The surface this binder covers is mostly a stretch of β-strands, with a helix alongside, on a nuclear transport factor 2 family protein from Bacillaceae. The binder is a 113-residue nanobody, numbered sequentially along its chain. Nothing here has been made or tested, so every structure and outcome is computed.

Target sequence: MKVSNVSNLVRQYFTAYETKNKKTLDVLLSENFQFNSPVDDHINKKAYLQRCWPSSKHIQAYDIQNLLADGNEAVIRYECWLKSGTSYRNMEYFKIVGDKIEEIDVYFGYDLRKEFFSSAEGGNDG

Starting nanobody: DVQLQASGGGSVQAGGSLRLSCVASQNILNTYAMGWYRQVPGSQRERVALIKGTRIGYAGSVEGRFTISRDNAKNSIYLQMNNLKPEDSAVYYCRASDGSLYWGQGTQVTVSS

In silico complex, binder last:
Amino acid sequence: MKVSNVSNLVRQYFTAYETKNKKTLDVLLSENFQFNSPVDDHINKKAYLQRCWPSSKHIQAYDIQNLLADGNEAVIRYECWLKSGTSYRNMEYFKIVGDKIEEIDVYFGYDLRKEFFSSAEGGNDG
Amino acid sequence: DVQLQASGGGSVQAGGSLRLSCVASQNILNTYAMGWYRQVPGSQRERVALIKGTRIGYAGSVEGRFTISRDNAKNSIYLQMNNLKPEDSAVYYCRASDGSLYWGQGTQVTVSS
């Protein structure tokens, strides 16, 4: 798979969140999809769509700062601007198999020691 | 490579207004996230405003006072800053991003009490 295709799939994933397009997101994720984050670890596609997708309604825009792809993998650094006027920064790992997203790992950019989980929605809705 | 040139900084009394401009060297306004950040010496840069297509975001501290806009024909974005306060004093930076980051040079805004 060409590197440009991997980057395009990752961009489409974030665009689906920005446009609230659950159908497109469902098509982008493989049936073997696994999502990992500090708050939702090792969850499958069904659980991800049920637990994580609903936070898409709070998202104003993703500011994609770095998108680096190599082979069938990508890493993205971004800031998510929320409709509330707050924001957060995350990094995420993506693994592509075929033309589908097989795995996402989310790494929160907040100081996690005391306050993160009491106030903010996690990355791509972890 | 995208080059960004910011201008429009200056000194103003509290309650006053300034308008910042940022010109991009290429036609990027339809695809890139563009915005304004500011930095006080000794602090990290903080977000101020973002425009991405039709989507606009503001930091809570400036919402209602600052307005970001764009003019695609001039490859430019603007920040209208009204009701300025001393805490708005900072170096303001224009930024563009689409998977890589491009920063303009800063323009100083100083708001006197």
């Amino acid at each position: 798979m060409k590197v440009s295709n991997v980057s395009n799939l990752v961009r489409q994933y974030f665009t689906a969140y920005e446009t609230k397009n659950k159908k497109t997101l469902d098509v982008l994720l493989s049936e073997n999809f696994q999502f990992n984050s500090p708050v939702d670890d090792h969850i499958n596609k069904k659980a991800y769509l049920q637990r994580c997708w609903p936070s898409s309604k709070h998202i104003q825009a993703y500011d994609i700062q770095n998108l680096l792809a190599d082979g069938n993998e990508a890493v993205i650094r971004y800031e998510c601007w929320l409709k509330s006027g707050t924001s957060y920064r995350n990094m995420e790992y993506f693994k592509i198999v075929g033309d589908k997203i097989e795995e996402i790992d989310v790494y929160f950019g907040y100081d996690l020691r005391k306050e993160f989980f009491s106030s903010a929605e996690g990355g791509n809705d972890g | 490579d995208v080059q960004l040139q910011a201008s429009g900084g200056g000194s103003v009394q509290a309650g006053g207004s300034l308008r910042l401009s940022c010109v991009a060297s290429q036609n990027i306004l339809n695809t890139y996230a563009m915005g304004w950040y500011r930095q006080v010496p000794g602090s990290q840069r903080e977000r101020v405003a973002l425009i991405k297509g039709t989507r606009i975001g503001y930091a809570g501290s400036v919402e209602g006072r600052f307005t970001i806009s764009r003019d695609n024909a001039k490859n430019s974005i603007y920040l209208q800053m009204n009701n300025l306060k001393p805490e708005d004093s900072a170096v303001y930076y224009c930024r563009a991003s689409d998977g890589s980051l491009y920063w303009g040079q800063g323009t100083q805004v100083t708001v006197s009490s």

The nanobody's CDR2 loop lies near the target's Glu18 and Gln60, CDR3 runs beside target residues 63 to 67, and the framework reaches the target's Trp81. Each design edits the running best, initially the starting nanobody.

Q: Is p.Ser97Thr, in CDR3, favourable or unfavourable for binding?

A: It is predicted to be strongly unfavourable. The binder's Ser97 hydrogen-bonds to the target's Asp63, and the edited nanobody cannot be placed reliably. Threonine keeps the hydroxyl, so its extra methyl may crowd the site.

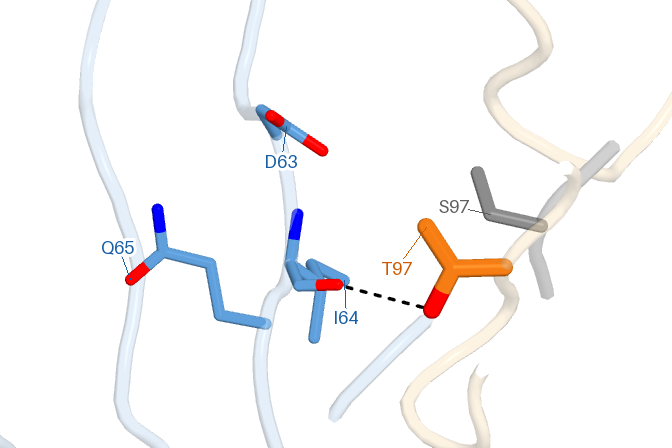
The p.Ser97Thr edit near Asp63, Ile64 and Gln65, with the old side chain gray, the new one orange and target residues blue. Each close-up shows one of several predicted models, with close polar atoms joined by dashes; the text follows the consensus of the predictions, so the two can differ.

Q: Does p.Lys52Ile, in CDR2, tend to improve or spoil binding?

A: It spoils predicted binding badly. The binder's Lys52 forms a salt bridge with the target's Glu18 and a hydrogen bond to the backbone of its Tyr62. Isoleucine can supply neither, which probably explains why no convincing complex emerges.

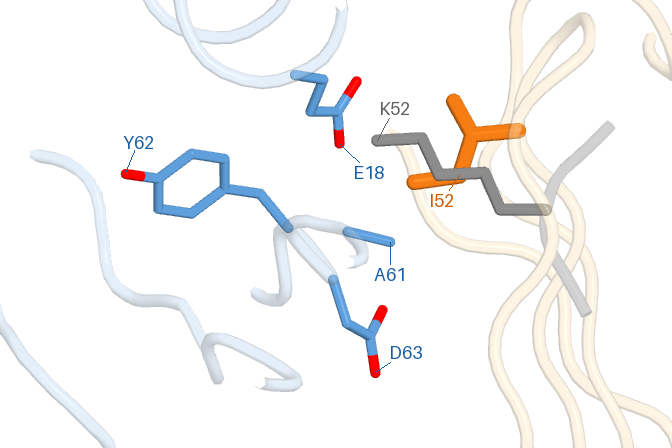
The p.Lys52Ile edit near the target's Glu18 and Tyr62.

Q: Do p.Ser97Tyr and p.Gly99Trp, both in CDR3, make the nanobody bind better?

A: No, it is expected to bind far worse, with no dependable binding geometry. Ser97 bonds to the target's Asp63, while Gly99 pairs its backbone with the target's Ile64 and Leu67. Large rings may not fit so close to the strand, though their effects cannot be separated.

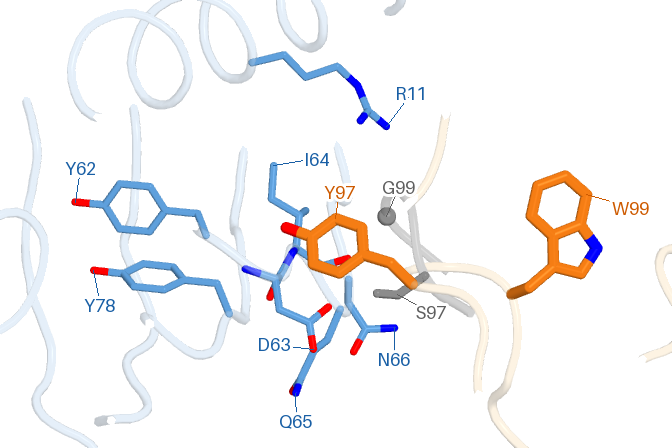
The p.Ser97Tyr and p.Gly99Trp edits laid onto the earlier pose, near the target's Arg11, Asp63 and Ile64.

Q: How should p.Leu50Ile, in CDR2, rank against the running best?

A: Above it in predicted binding, so the edit is carried forward. Both side chains rest against the target's Asp63 and Trp81, and the binder's Ala33 loses touch with Asp63. The contacts do not explain the gain.

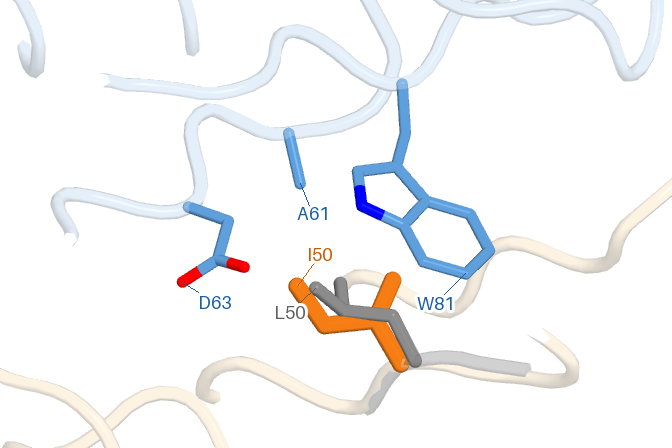
The p.Leu50Ile edit near the target's Asp63 and Trp81.

Q: In the model, do p.Tyr58Glu in CDR2 and p.Gly99Tyr in CDR3 tighten or loosen the complex?

A: They loosen the modelled complex and are dropped. Position 58 only grazes the target either way. Tyr99 nestles against the target's Arg11, Ile64, Leu67 and Ile76 but gives up glycine's backbone bond to Leu67. The binder's Arg47 also loses its hold on target residues 85 to 87, so the new packing may come at the cost of a shifted fit.

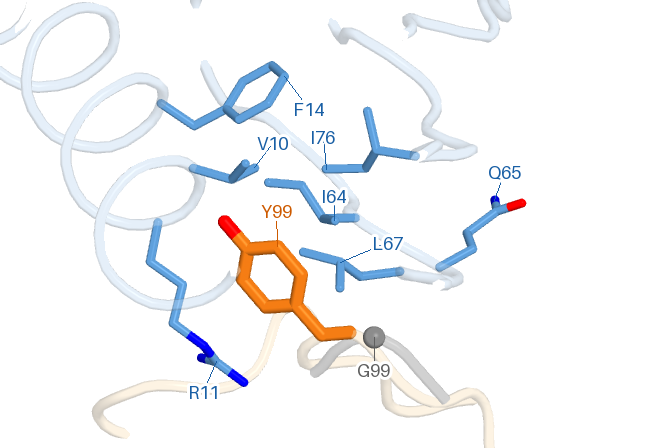
The p.Gly99Tyr edit near the target's Arg11, Ile64, Leu67 and Ile76.

Q: Are p.Ile56Val and p.Gly57Glu, in CDR2, favourable or unfavourable?

A: Unfavourable, by prediction. Glu57 leans on the target's Trp81, which glycine only brushes, but Val56 lacks isoleucine's backbone bond to the target's Gln60. In the framework, Tyr37 loses its bond to the target's Asp63, and Arg47 leaves Trp81 and Gly85. These losses plausibly outweigh the added packing.

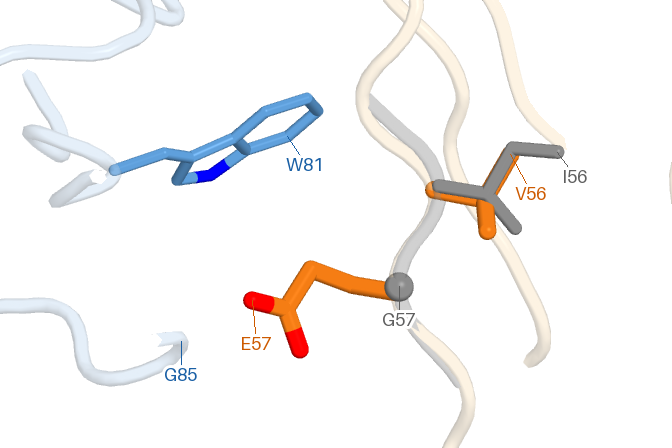
The p.Gly57Glu and p.Ile56Val edits near the target's Trp81 and Gly85, with the old binder laid onto the new pose.

Q: Would p.Arg55His with p.Tyr58Phe, both in CDR2, improve or spoil binding?

A: The pair is predicted to spoil it. Arg55 lies against the target's Glu18 and Ala61, whereas the shorter histidine keeps Ala61 and trades Glu18 for Gln60. Phe58 loses tyrosine's faint contact, and the binder's Arg47 again slips from target residues 85 to 87. Either edit could be responsible.

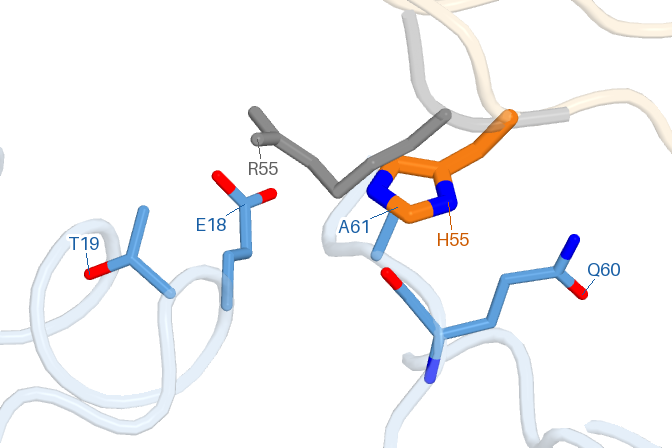
The p.Arg55His edit near the target's Glu18, Gln60 and Ala61.

Q: Does the nanobody bind better with p.Lys52Met in CDR2 and p.Ser100Thr in CDR3?

A: No, computed binding falls sharply, and the model finds no trustworthy placement. Methionine has roughly lysine's length but no charge for the target's Glu18, which echoes the isoleucine result. Threonine might also disturb Ser100's backbone pairing with the target's Gln65.

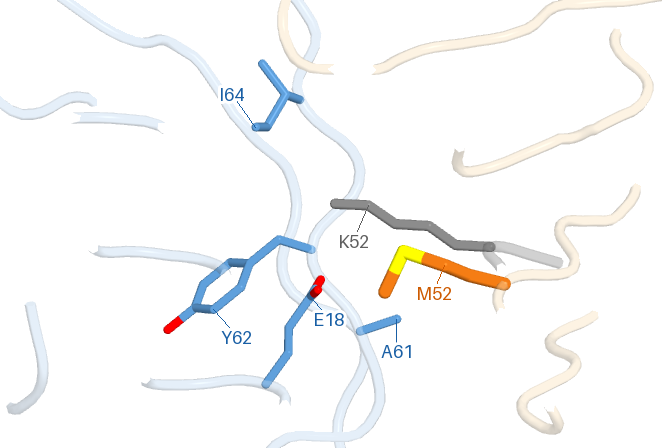
The p.Lys52Met edit near the target's Glu18 and Tyr62.

Q: Where does p.Arg95Lys with p.Ser100Arg, both in CDR3, rank against the running best?

A: Above it in predicted binding, and both edits join Ile50 in the running best. Lys95 keeps the salt bridge to the target's Asp63, and Arg100 keeps the backbone pairing with its Gln65. The gains appear elsewhere: the binder's Ala33 returns to Asp63, Arg55 bonds to the backbone of the target's Gln60, and Asp98 forms a salt bridge with its Arg11. The pair may let the loops settle better.

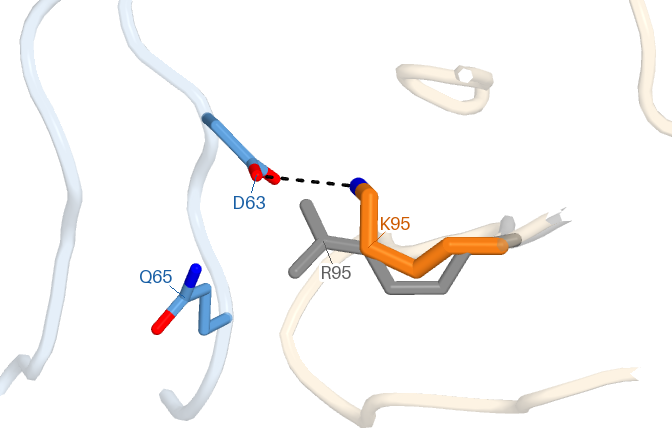
The p.Arg95Lys edit near the target's Asp63 and Gln65.

Q: Does p.Ser97Leu, in CDR3, tighten or loosen the modelled complex?

A: It loosens it greatly, leaving the predicted arrangement uncertain. Leucine cannot replace serine's hydrogen bond to the target's Asp63. Taken with threonine and tyrosine, this suggests a site with little room for anything larger than serine.

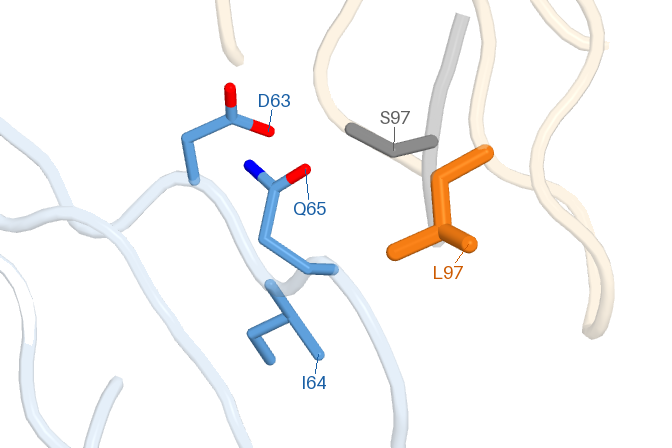
The p.Ser97Leu edit near the target's Asp63, Ile64 and Gln65.

Q: Is p.Ile50Asp, in CDR2, favourable or unfavourable?

A: Very unfavourable in the prediction, which yields no credible complex. Ile50 sits against the target's Trp81 and Asp63. Aspartate removes that hydrophobic surface and would put a negative charge beside another, a likely source of repulsion.

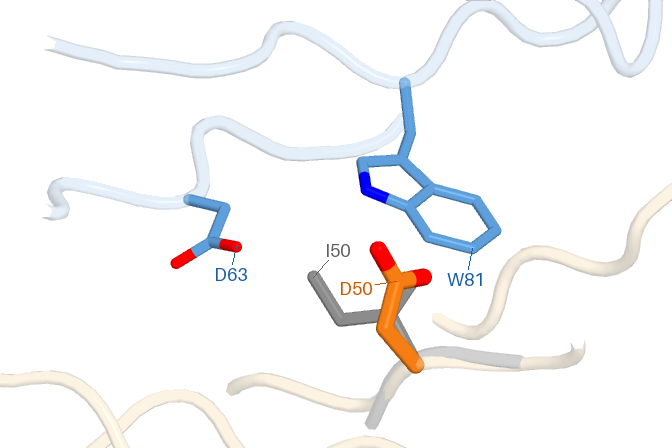
The p.Ile50Asp edit laid onto the earlier pose, near the target's Asp63 and Trp81.

Q: Do p.Arg55Tyr in CDR2 and p.Leu101Gly in CDR3 tend to improve or spoil binding?

A: They are expected to spoil it severely, and no reliable fit is found. Arg55 bonds to the backbones of the target's Glu18 and Gln60, which a rigid ring may struggle to match. Glycine removes the side chain that Leu101 lays against the target's Gln65 and may make the loop floppier. Blame cannot be assigned to either alone.

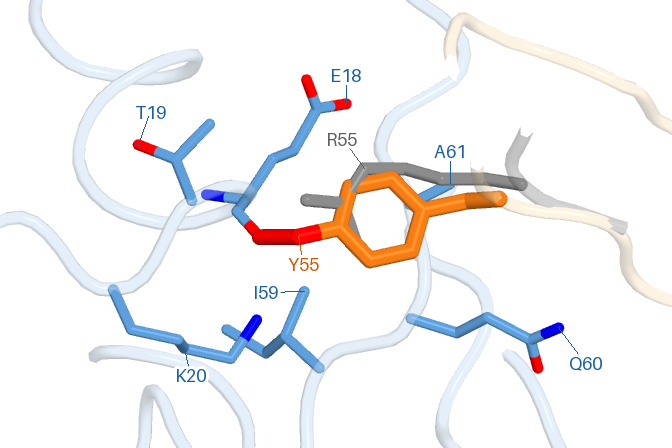
The p.Arg55Tyr edit near the target's Glu18, Lys20, Gln60 and Ala61.

Q: Does p.Asp98Ser, in CDR3, make the nanobody bind better?

A: No, predicted binding stays about the same, and Asp98 is retained. Serine keeps the backbone bond to the target's Arg11 and replaces the salt bridge with a hydrogen bond. A neutral polar partner seems to be enough here.

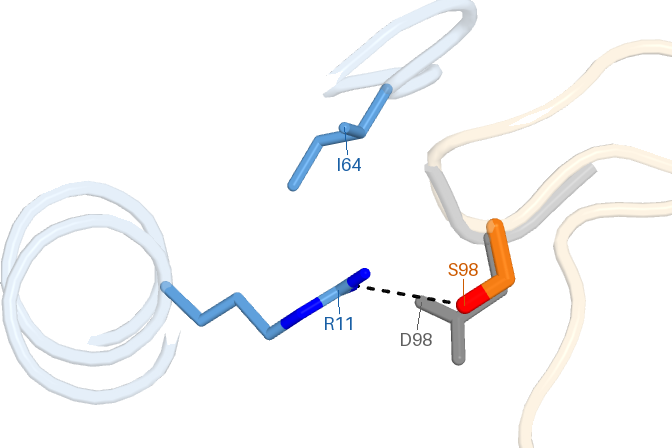
The p.Asp98Ser edit near the target's Arg11 and Ile64.

Q: How should p.Ala33Ile in CDR1 with p.Ile50Thr in CDR2 rank against the running best?

A: Far below it in computed binding. Ile33 still touches the target's Asp63, but Thr50 loses steady contact with both Asp63 and Trp81. The binder's Tyr37 and Arg47 also lose hydrogen bonds to the target's Asp63 and Ser87, respectively. Threonine may be too small and polar, or Ile33 too bulky.

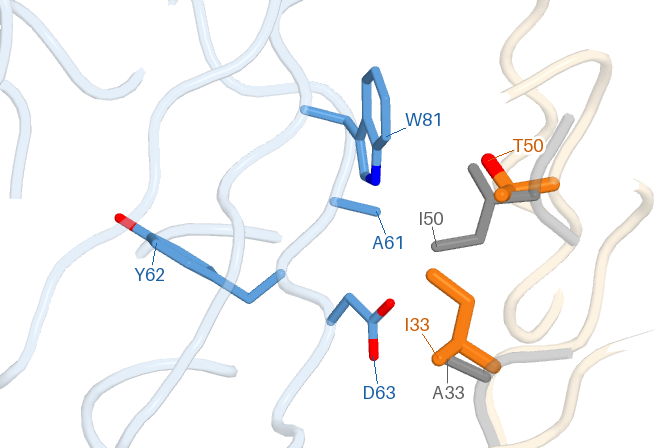
The p.Ala33Ile and p.Ile50Thr edits near the target's Asp63 and Trp81.

Q: Do p.Gly99Arg and p.Leu101Tyr, in CDR3, tighten or loosen the complex?

A: They loosen it in the model. Arg99 keeps the backbone bond to the target's Leu67 but not to Ile64. Tyr101 still lies against the target's Gln65, yet both it and the binder's Arg100 lose their backbone bonds there. The strand pairing appears to fray, and a new salt bridge from the binder's Arg47 to the target's Glu79 does not make up for it.

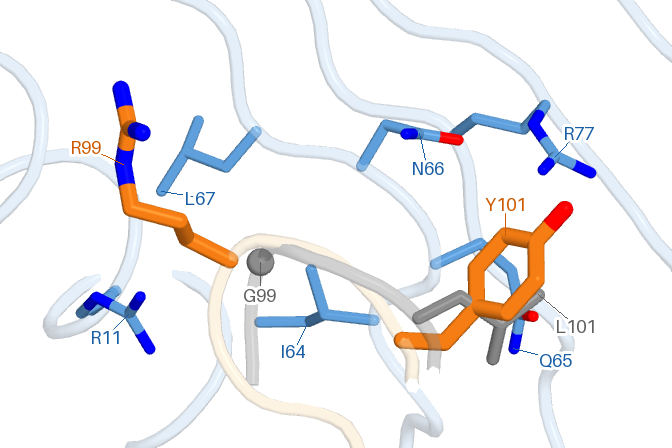
The p.Gly99Arg and p.Leu101Tyr edits near the target's Ile64, Gln65 and Leu67.

Q: Are p.Ile50Leu in CDR2 and p.Leu101Glu in CDR3 favourable or unfavourable?

A: Favourable for predicted binding, and both are carried forward. Leu50 meets the target's Asp63 and Trp81 as isoleucine does. Glu101 stays against the target's Gln65, without the backbone bond, and gains a salt bridge to its Arg77, despite nearing the like-charged Asp63. The binder's Gln44 also bonds to the target's Arg113. The salt bridge is a plausible cause, since isoleucine earlier beat leucine at 50, but Glu101 is never tried alone.

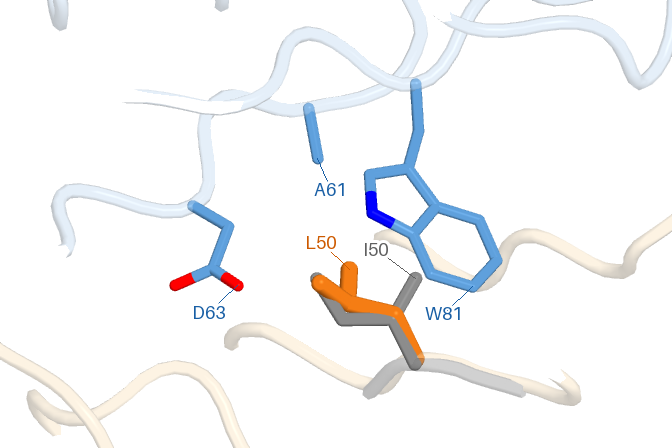
The p.Ile50Leu edit near the target's Ala61, Asp63 and Trp81.

Q: Does p.Lys95Arg, in CDR3, improve or spoil binding?

A: It spoils predicted binding heavily, although the salt bridge to the target's Asp63 survives. The binder's Ser97 gains a bond to the backbone of the target's Ile64, but Tyr37 loses its bond to Asp63 and Gln44 its bond to Arg113. Arginine's broader tip may upset the cluster around Asp63. This isolates a preference for lysine in this background.

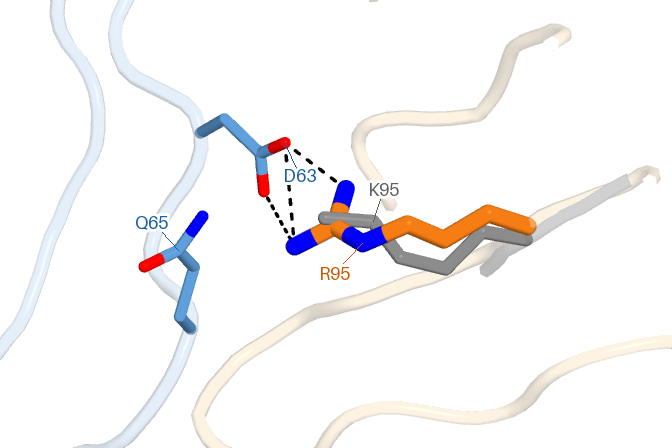
The p.Lys95Arg edit near the target's Asp63 and Gln65.

The best design overall carries p.Arg95Lys, p.Ser100Arg and p.Leu101Glu, with position 50 back at leucine. It is predicted to bind far better than the start, with a confidently modelled interface.

Final nanobody: DVQLQASGGGSVQAGGSLRLSCVASQNILNTYAMGWYRQVPGSQRERVALIKGTRIGYAGSVEGRFTISRDNAKNSIYLQMNNLKPEDSAVYYCKASDGREYWGQGTQVTVSS

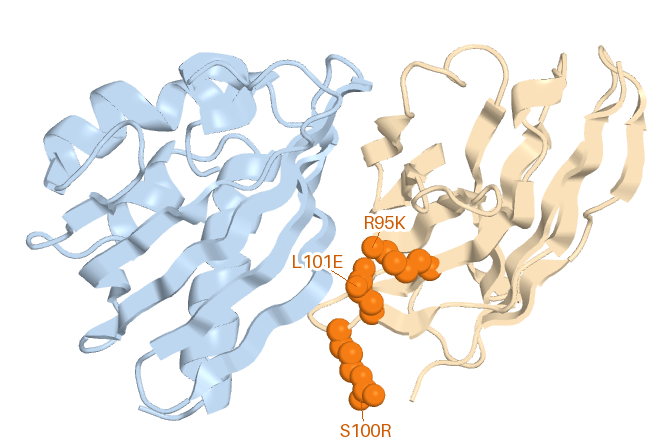
The whole final complex, with the target pale blue, the binder pale orange and side chains that differ from the start as orange spheres.

The predictions favour a binder that closely surrounds the target's Asp63, with serine at 97, lysine at 95 and a hydrogen bond from Tyr37. They favour leucine or isoleucine at 50 against the target's Trp81, and lysine at 52 for its Glu18. Designs that keep Arg55 beside Glu18 and Arg47 on target residues 85 to 87 also fare best. Along CDR3, the preferred combination has glycine at 99 and arginine at 100 pairing their backbones with the target strand, and glutamate at 101 facing the target's Arg77. Position 98 accepts aspartate or serine.

The predictions argue against enlarging Ser97, removing the charge at 52 or putting an acid at 50. They also disfavour the designs with a polar residue at 50 or bulk at 99, and those that gain packing while giving up backbone hydrogen bonds.